The surface this antibody Fv covers on the 17 kDa surface antigen of Rickettsia bellii is formed by one face of a helix, neighbouring strands and their adjoining loops. It mixes small hydrophobic side chains and prolines with polar and charged groups.

Target sequence: CQGPGGMNKQGSGTLIGGTAGALLGSQFGGGTGRLAAVGAGALLGAILGNQIGAGMDEQDRKLAELTSQRALEAAPSGSSVQWRNPDNGNYGTVTPSKAYKNNTGQYCREYTQTVVVGGKQQKAYGTACRQPDGQWQVVN

Starting design: VH: QVQLVQSGAEVKKPGASVKVSCKAFGYFSEFNDIHWVRQAPGQGLEWVGWIYPLIDKTKYAQKFQGRVTMTRDTSISTAYMELSRLRSDDTAVYYCARVVISIGALLMDVWGQGTMVTVSS VL: DIQMTQSPSSVSASVGDRVTIACRASQDISNRLNWYQQRPGKAPQLLIYAASNLQSGVPSRFSGSGSGTDFTLTINSLQPEDFATYYCQQYGSYPWTFGGGTKLEIK

Folding the sequences together gives this model.
């Protein structure tokens, strides 16, 4: 469970002291959004359909998804959040864009992902919107 | 401003344990390994191990296996290194450092200020 | 374990000199080699990563080269603040290991 987070003073837009547990640190209201585990691949978009992305193992996918959920929830626009699989050395980044509200009032963000599998890099782009339960889902 | 701030100096007797803290400021601390490196007086640098706070995964140099435990409390952005059954040759400054990835490299770009641990009879 | 051998263990040089520090790995580590500077009483600071990439904020008089087993840190036009100990460090396999250090003393 995530404790109080670095985004708990949202006026600054700057992360202080890292991520609080699941209950604090949101930029988008709701304060204590749910950080339930999400199945691999929900935010990975085109990365998983790519030959390089298809080489990601289960831990890679879980790390990338968890990192994407937390980056979309808490990272300032243009800030890159990294993940690394310590077992195989694969890694990636998630860089969210500025948030906007869609026609139904949900917060949405475009984001760029990179993944490096076996030294080979792939980039992909996606758009995700924050759901009522606090999880981000791809909407393209 | 990205920083790592460590707990203060410790004086211990042989056989005791010490727990050093490393608090992160200015970034998402759970997404980066925290590595621990020590330096005995007048000596070079020695890698102890790492913790990856996001998944609570650790790796220790074999020399320290069984005596070192690395933990974290992500709610306060803090990593810990505990070394047990201390010996006089554990006297050293203990540093934490975060690791980032840049163009495929793994690099310790930010270091804590160090914590002196003195083990004397 | 990969052994990292630095030479020389110490060097005296004058301001303005060019200083070269060597680091040799006991096995091929490709470019997986970082360089650190440690001033007396301070934590190490990263200078060079992946053998040749200059860390942000490090003066351009520092450069690194090498691959495989043989690596070099070069300081052009030595400045008084460069008085420190320099360490190479490999990240090609665990445990990560450091060279024994090179102490640079300014005449």
């Amino acid at each position: 469970c995530q404790g109080p987070g670095g985004m708990n003073k949202q006026g600054s837009g700057t992360l202080i002291g890292g991520t609080a547990g699941a209950l604090l640190g949101s930029q988008f209201g709701g304060g204590t959004g749910r950080l339930a585990a999400v199945g691999a691949g929900a935010l990975l978009g085109a990365i998983l359909g790519n030959q390089i992305g298809a080489g990601m193992d289960e831990q890679d996918r879980k790390l990338a998804e968890l990192t994407s959920q937390r980056a979309l929830e808490a990272a300032p626009s243009g800030s890159s959040v990294q993940w690394r699989n310590p077992d195989n050395g694969n890694y990636g980044t998630v860089t969210p864009s500025k948030a906007y509200k869609n026609n139904t009032g949900q917060y949405c963000r475009e984001y760029t992902q990179t993944v490096v599998v076996g030294g080979k890099q792939q980039k992909a782009y996606g758009t995700a919107c924050r759901q009522p339960d606090g999880q981000w889902q791809v909407v393209n | 401003q990205v920083q790592l701030v460590q707990s203060g100096a410790e004086v211990k007797k042989p056989g005791a344990s010490v727990k050093v803290s490393c608090k992160a400021f200015g970034y998402f601390s759970e997404f980066n390994d925290i590595h621990w490196v020590r330096q005995a007086p007048g000596q070079g640098l020695e890698w102890v191990g790492w913790i990856y706070p996001l998944i609570d995964k650790t790796k220790y140099a074999q020399k320290f296996q069984g005596r070192v435990t690395m933990t974290r409390d992500t709610s306060i952005s803090t990593a810990y290194m505990e070394l047990s059954r201390l010996r006089s040759d554990d006297t050293a400054v203990y540093y934490c450092a975060r690791v980032v990835i840049s163009i495929g490299a793994l690099l310790m770009d930010v270091w804590g200020q160090g914590t002196m641990v003195t083990v004397s009879s | 374990d990969i052994q990292m051998t630095q030479s020389p263990s110490s060097v005296s040089a004058s301001v303005g000199d060019r200083v070269t520090i060597a680091c040799r790995a006991s096995q091929d580590i490709s470019n997986r080699l970082n360089w650190y500077q440690q001033r007396p009483g301070k934590a190490p600071q990263l200078l060079i990563y992946a053998a040749s990439n200059l860390q942000s904020g490090v003066p351009s008089r520092f450069s690194g080269s090498g691959s495989g087993t043989d690596f070099t840190l070069t300081i052009n036009s030595l400045q008084p603040e460069d008085f420190a100990t320099y360490y190479c460090q490999q990240y090609g396999s665990y445990p990560w290991t450091f060279g024994g250090g090179t102490k640079l003393e300014i005449k």

All structures and binding outcomes here are computed predictions, not measurements. Binder residues are marked HC (heavy chain) or LC (light chain), and unmarked residues belong to the target. Numbering runs sequentially along each chain rather than by an antibody scheme.

At the start, HC F28 lies against target L15, A74, A75 and V81, while HC E30 and HC F31 meet the helix around R70. HC D33 forms a salt bridge with R84, HC W50, HC Y52 and HC I55 surround P86, and HC I101 rests on the strands. Each candidate carries one or more swaps and is compared with the reference, the best design so far, which is initially the starting design.

With HC I101V+S102E, the binder is expected to bind less tightly. The valine keeps the backbone hydrogen bond to Q82 and still meets Q82, R84 and Y91, and neither residue at HC 102 has a steady partner. The binder shifts and HC F31 leaves T67, but neither swap can be singled out as the cause.

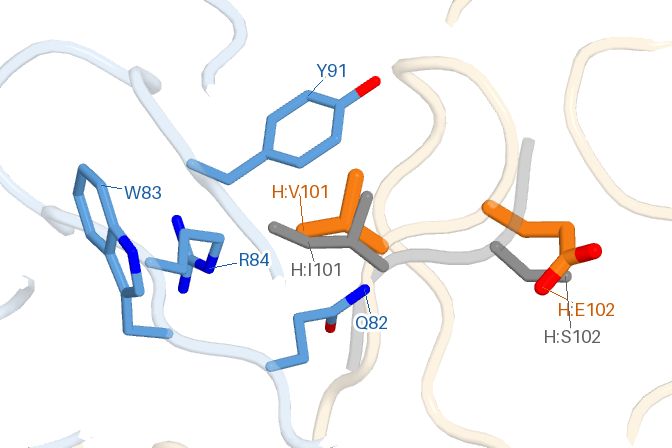
HC I101V+S102E near target Q82, W83, R84 and Y91, with old side chains gray, new ones orange and target residues blue. Each close-up shows one of several predicted models, with close polar atoms joined by dashes; the discussion ignores those that don't recur across predictions.

With HC F28N, the prediction is that the binder may well hold the target much as before. Asparagine gives up the ring's hydrophobic contacts and only grazes the target. In the shifted complex, HC V2, HC F25 and HC Y27 reach the target's N-terminal segment, which may compensate. The reference stays.

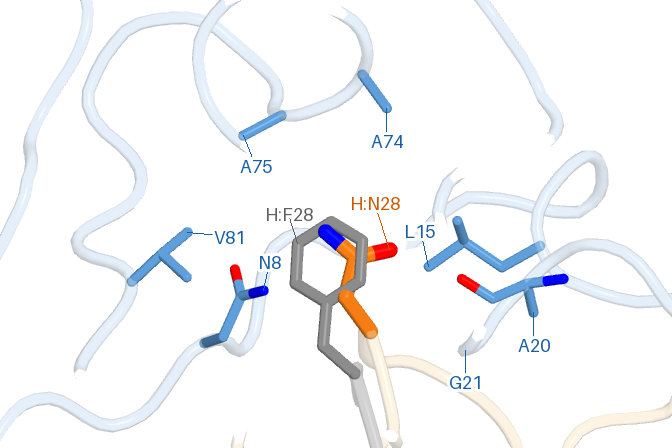
HC F28N with target L15, A74, A75 and V81.

Judged against the reference, HC F28Y is predicted to confer diminished binding. Tyrosine leaves A74, A75 and V81 for L15, T19, A20 and L24, hydrogen-bonding to the target backbone there. The new bonds apparently do not repay the move, and the swap is dropped.

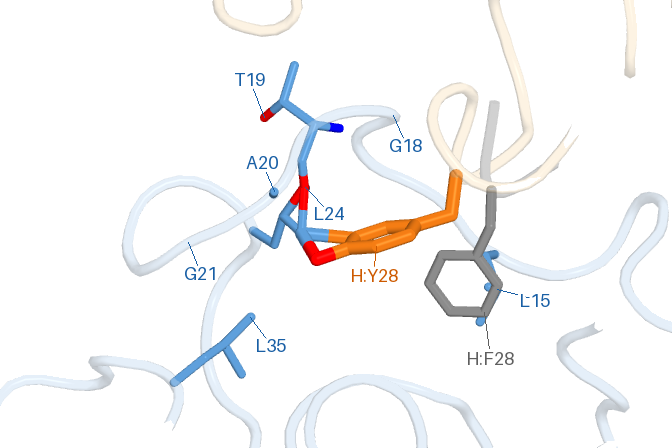
HC F28Y with target L15, T19, A20 and L24.

Under LC Y94D, the modelled interface becomes weaker. The tyrosine only brushes R84, whereas the aspartate hydrogen-bonds to Q2. The cost may be indirect, since the binder moves and loses the contacts of HC Y52 against R84 and HC L54 against L66.

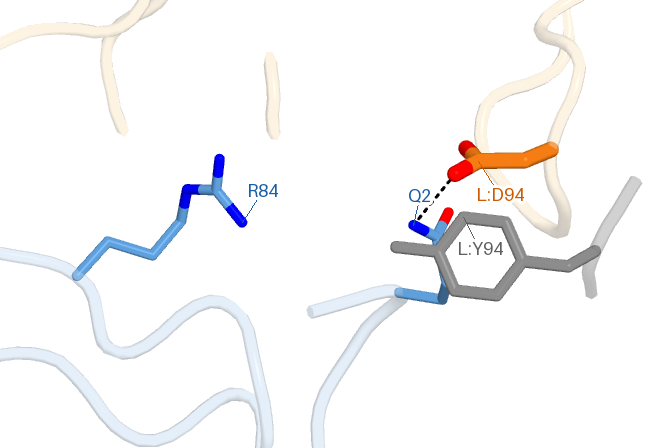
LC Y94D with target Q2 and R84.

With HC F31W+W50N applied, predicted binding is reduced. The larger ring at HC 31 keeps R70 but trades T67 and V81 for T19 and A20. Asparagine at HC 50 loses P86, removing the kind of aromatic face that suits a proline ring. Either change could be responsible.

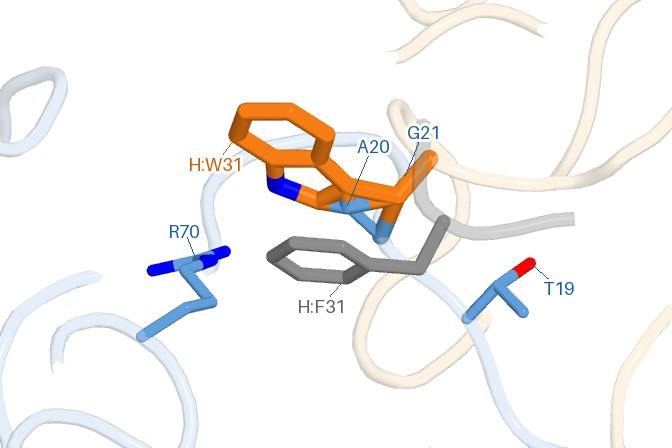
HC F31W near target T19, A20 and R70, with the old binder laid onto the new pose.

The CDR-H1 and CDR-H3 pair HC D33I+I101V weakens computed binding. Isoleucine touches P86 but cannot replace the salt bridge to R84, while the valine keeps its partners. The lost charge is a plausible cause, although HC I101V has now appeared in two weaker candidates and may contribute.

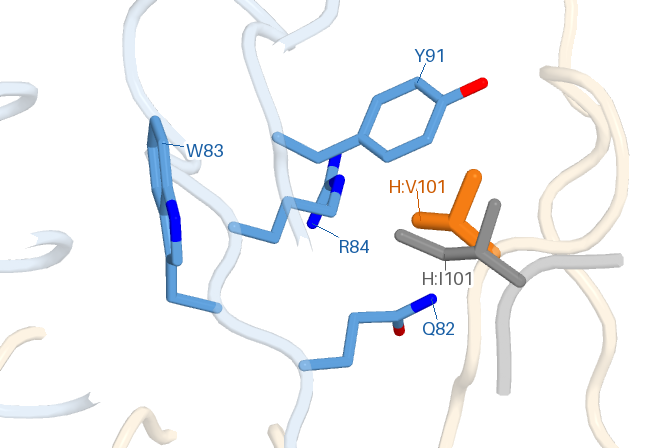
HC I101V with target Q82, W83, R84 and Y91.

With HC K57N, the binder is expected to bind about as tightly, and the reference stands. The salt bridge to D87 gives way to a faint touch on P86, while HC I55 picks up target F28 and G29. This bridge seems dispensable, as ion pairs often are when water can readily replace them.

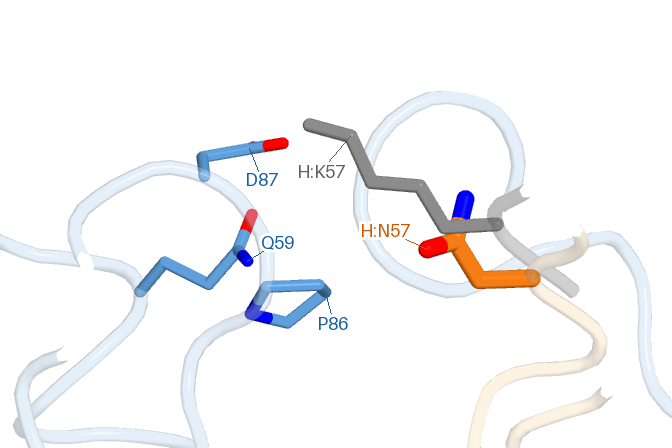
HC K57N with target Q59, P86 and D87.

With HC I103L, the modelled binder may well bind just as before. Isoleucine only skims Y91 and leucine finds no lasting partner, so this side chain probably contributes little. The backbone hydrogen bond from HC G104 to Y91 also disappears without evident cost. The swap is not kept.

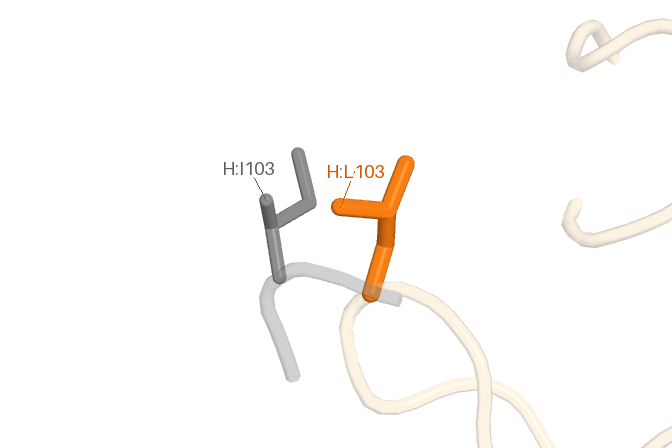
HC I103L, with no target residue close enough to be drawn.

Judged against the reference, HC F28D confers greatly diminished binding in the prediction. Aspartate bridges to R70 and touches A22 but abandons A74, A75 and V81, and HC Y52 and HC L54 no longer rest against R84 and L66. Since the similarly sized asparagine is tolerated, the charge is the likely problem, perhaps because it draws the loop into a poorer arrangement.

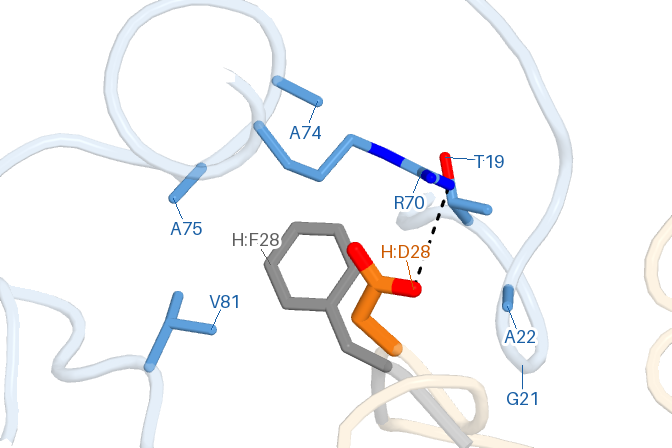
HC F28D with target A22, R70, A74, A75 and V81.

Under HC V100L, the interface is predicted to become weaker. Both side chains make only glancing contact with Q82. The binder shifts, and HC Y27 and HC F28 actually gain partners, so the contacts do not explain the decline.

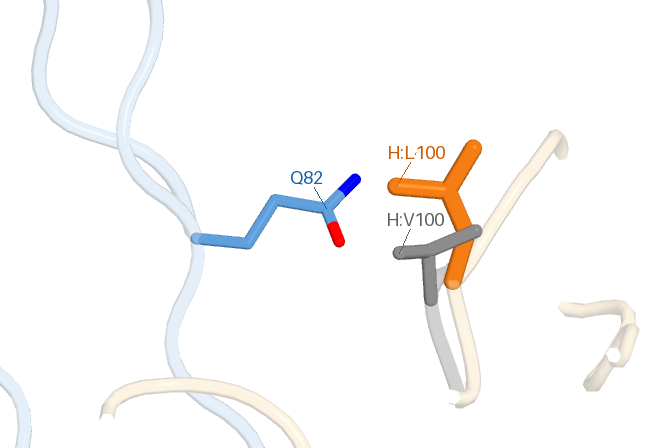
HC V100L beside target Q82.

With HC F28L+S29T applied, computed binding is enhanced, and this candidate becomes the reference. Leucine sits on A74 and V81, without the ring's contacts to L15 and A75, and HC K57 now leans on P86. Neither serine nor threonine at HC 29 holds the target. A compact aliphatic side chain plausibly suits this patch of small hydrophobic residues, but threonine could also help by shaping the loop, so the gain belongs to the pair.

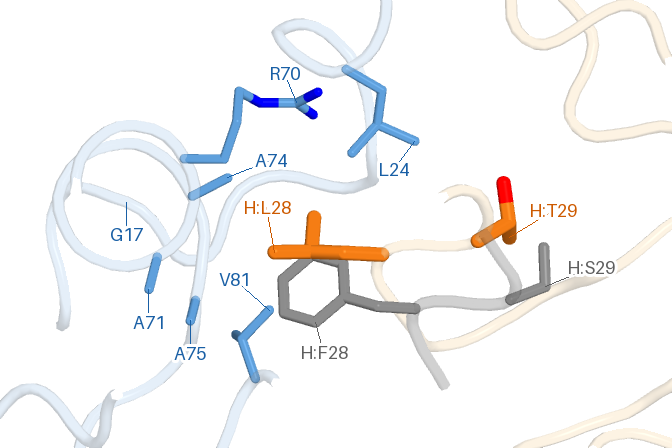
HC F28L+S29T with target R70, A71, A74, A75 and V81.

The CDR-H1 swap HC D33E strengthens predicted binding and is carried forward. Both acids form a salt bridge with R84, but glutamate is longer by a methylene group and may reach it with better geometry. As the binder resettles, HC Y27 meets P76 and HC L106 comes against R84, as it does in the starting design.

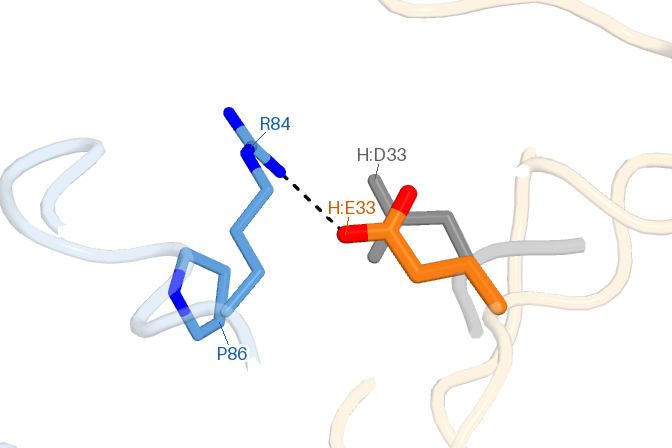
HC D33E with target R84 and P86.

With HC V100L, now made on this reference, the binder is expected to bind about as tightly, and valine is retained. Either residue again only brushes Q82, and this time the binder stays in place. The effect of a swap can evidently depend on the sequence around it.

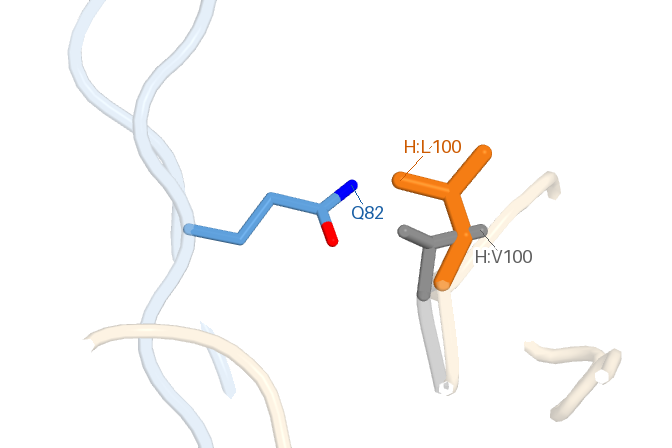
HC V100L next to target Q82.

With HC L106D, the binder may well bind more avidly, according to the prediction, and the candidate becomes the reference. A nonpolar contact with R84 turns into a salt bridge, and the backbone of HC V99 gains a hydrogen bond to Q82. Arginine's broad guanidinium group can engage more than one carboxylate, which probably lets HC D106 work alongside HC E33.

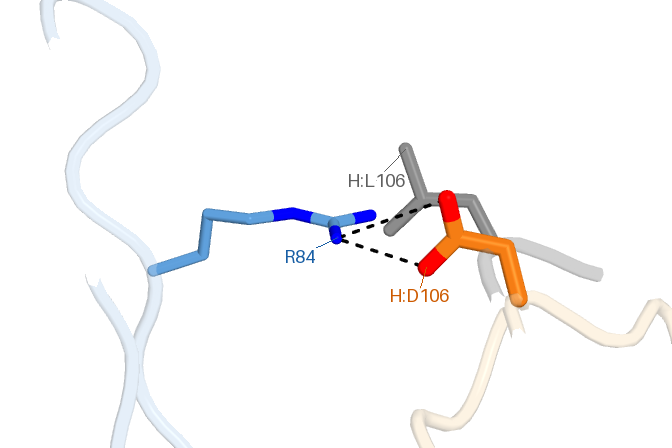
HC L106D beside target R84.

Judged against the reference, HC E33M confers no clear change in predicted binding, so glutamate stays. Methionine lies along R84 instead of pairing with its charge. The binder moves, losing some contact with Q82 and P86 while gaining L23, L24 and S26. These gains, or the acid now present at HC 106, may make up for the missing bridge.

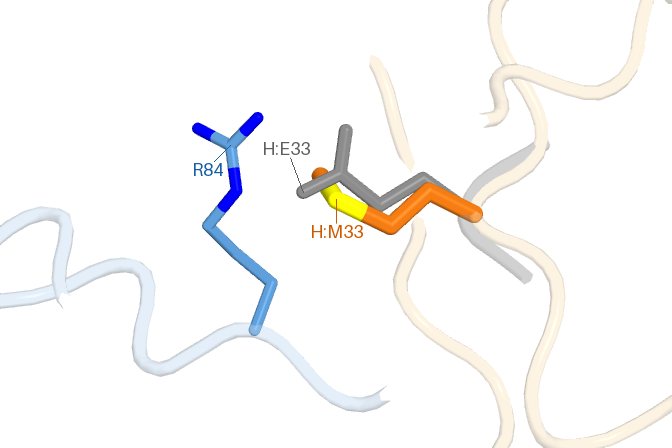
HC E33M beside target R84, with the old binder laid onto the new pose.

Under HC G104V, the modelled interface becomes far weaker. Glycine lies at the edge of Y91, whereas valine merely grazes C1 in a rearranged complex where HC W50 and HC Y52 both lose P86. Glycine permits tight spacing and backbone angles that a branched residue does not, so it may be needed to shape CDR-H3.

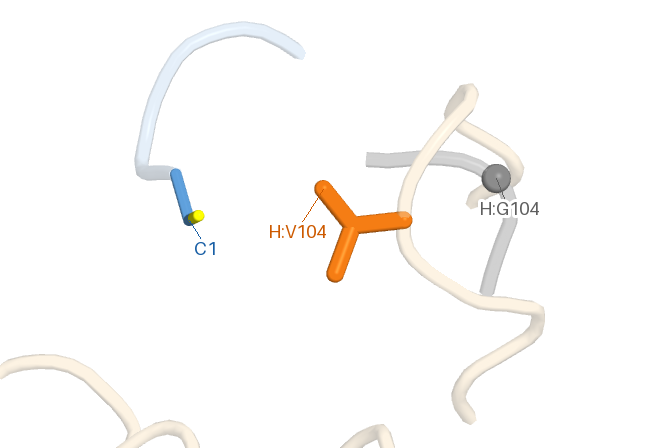
HC G104V near target C1, with the old binder laid onto the new pose.

With HC L28Y+G104V applied, binding is predicted to be sharply reduced. Tyrosine keeps A74, A75 and V81, loses R70, and adds P76, the stretch from A20 to L23 and hydrogen bonds to the target backbone. The valine has no steady partner. HC G104V alone brings a large loss, so the tyrosine's own effect is unclear, but its broad contacts do not rescue the candidate.

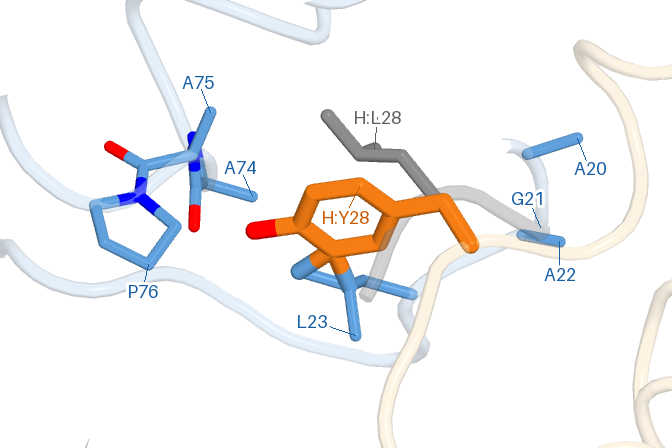
HC L28Y near target A20 to L23 and A74 to P76, with the old binder laid onto the new pose.

The CDR-H3 pair HC G104M+D106E weakens computed binding. Methionine, like glycine, scarcely reaches Y91, and glutamate keeps the bridge to R84. However, HC V99 loses its hydrogen bond to Q82 and HC F31 leaves L66. The result fits a need for glycine at HC 104, although the longer acid may also matter.

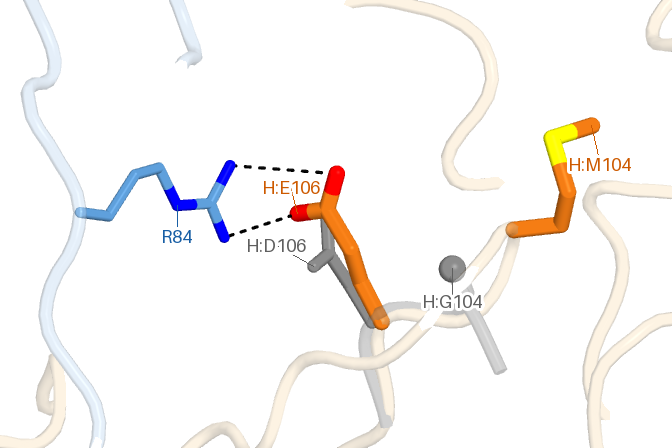
HC G104M+D106E near target R84, with the old binder laid onto the new pose.

With HC L28I+V100L, the binder is expected to bind far less tightly. Isoleucine keeps A74 and A75 but exchanges R70 and V81 for M7 and L23, and the shifted binder loses the bridge from HC E33 to R84. HC L100 still only skims Q82. Because HC V100L alone is neutral on this reference, suspicion falls on isoleucine's branching near the backbone, or on the combination.

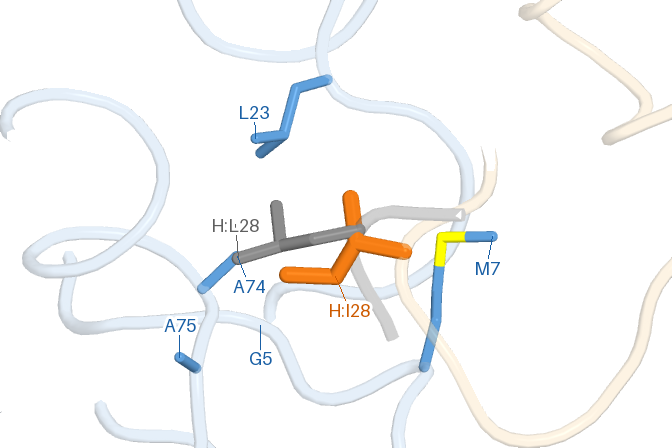
HC L28I near target M7, L23, A74 and A75, with the old binder laid onto the new pose.

The best design overall carries HC F28L+S29T+D33E+L106D and an unchanged light chain. It is predicted to bind far better than the start, with a confidently modelled interface.

Final design: VH: QVQLVQSGAEVKKPGASVKVSCKAFGYLTEFNEIHWVRQAPGQGLEWVGWIYPLIDKTKYAQKFQGRVTMTRDTSISTAYMELSRLRSDDTAVYYCARVVISIGADLMDVWGQGTMVTVSS VL: DIQMTQSPSSVSASVGDRVTIACRASQDISNRLNWYQQRPGKAPQLLIYAASNLQSGVPSRFSGSGSGTDFTLTINSLQPEDFATYYCQQYGSYPWTFGGGTKLEIK

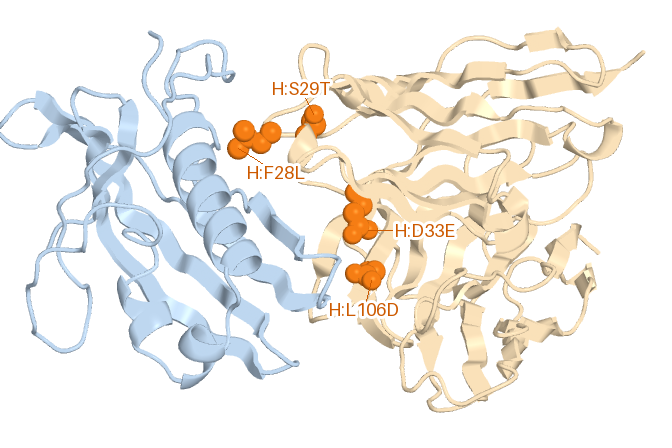
The whole final complex, with the target pale blue, the binder pale orange and the side chains that differ from the start as orange spheres.

The predictions favor a binder whose heavy chain meets target R84 with acids, glutamate at HC 33 and aspartate at HC 106, although methionine is tolerated at HC 33 once that aspartate is present. They favor leucine at HC 28, tested together with threonine at HC 29, over R70, A74, A75 and V81. The favored design also keeps HC F31 and HC L54 on the helix, the aromatic rings of HC W50 and HC Y52 around P86, and HC I101 on the strands, with CDR-H3 backbone hydrogen bonds to Q82. HC 57 and HC 103 each tolerate the swap tried.

The predictions argue against replacing glycine at HC 104, against aspartate, tyrosine and probably isoleucine at HC 28, and against aspartate at LC 94. New contacts with the target's N-terminal segment are a poor guide, since they appear in candidates predicted to bind no better or worse.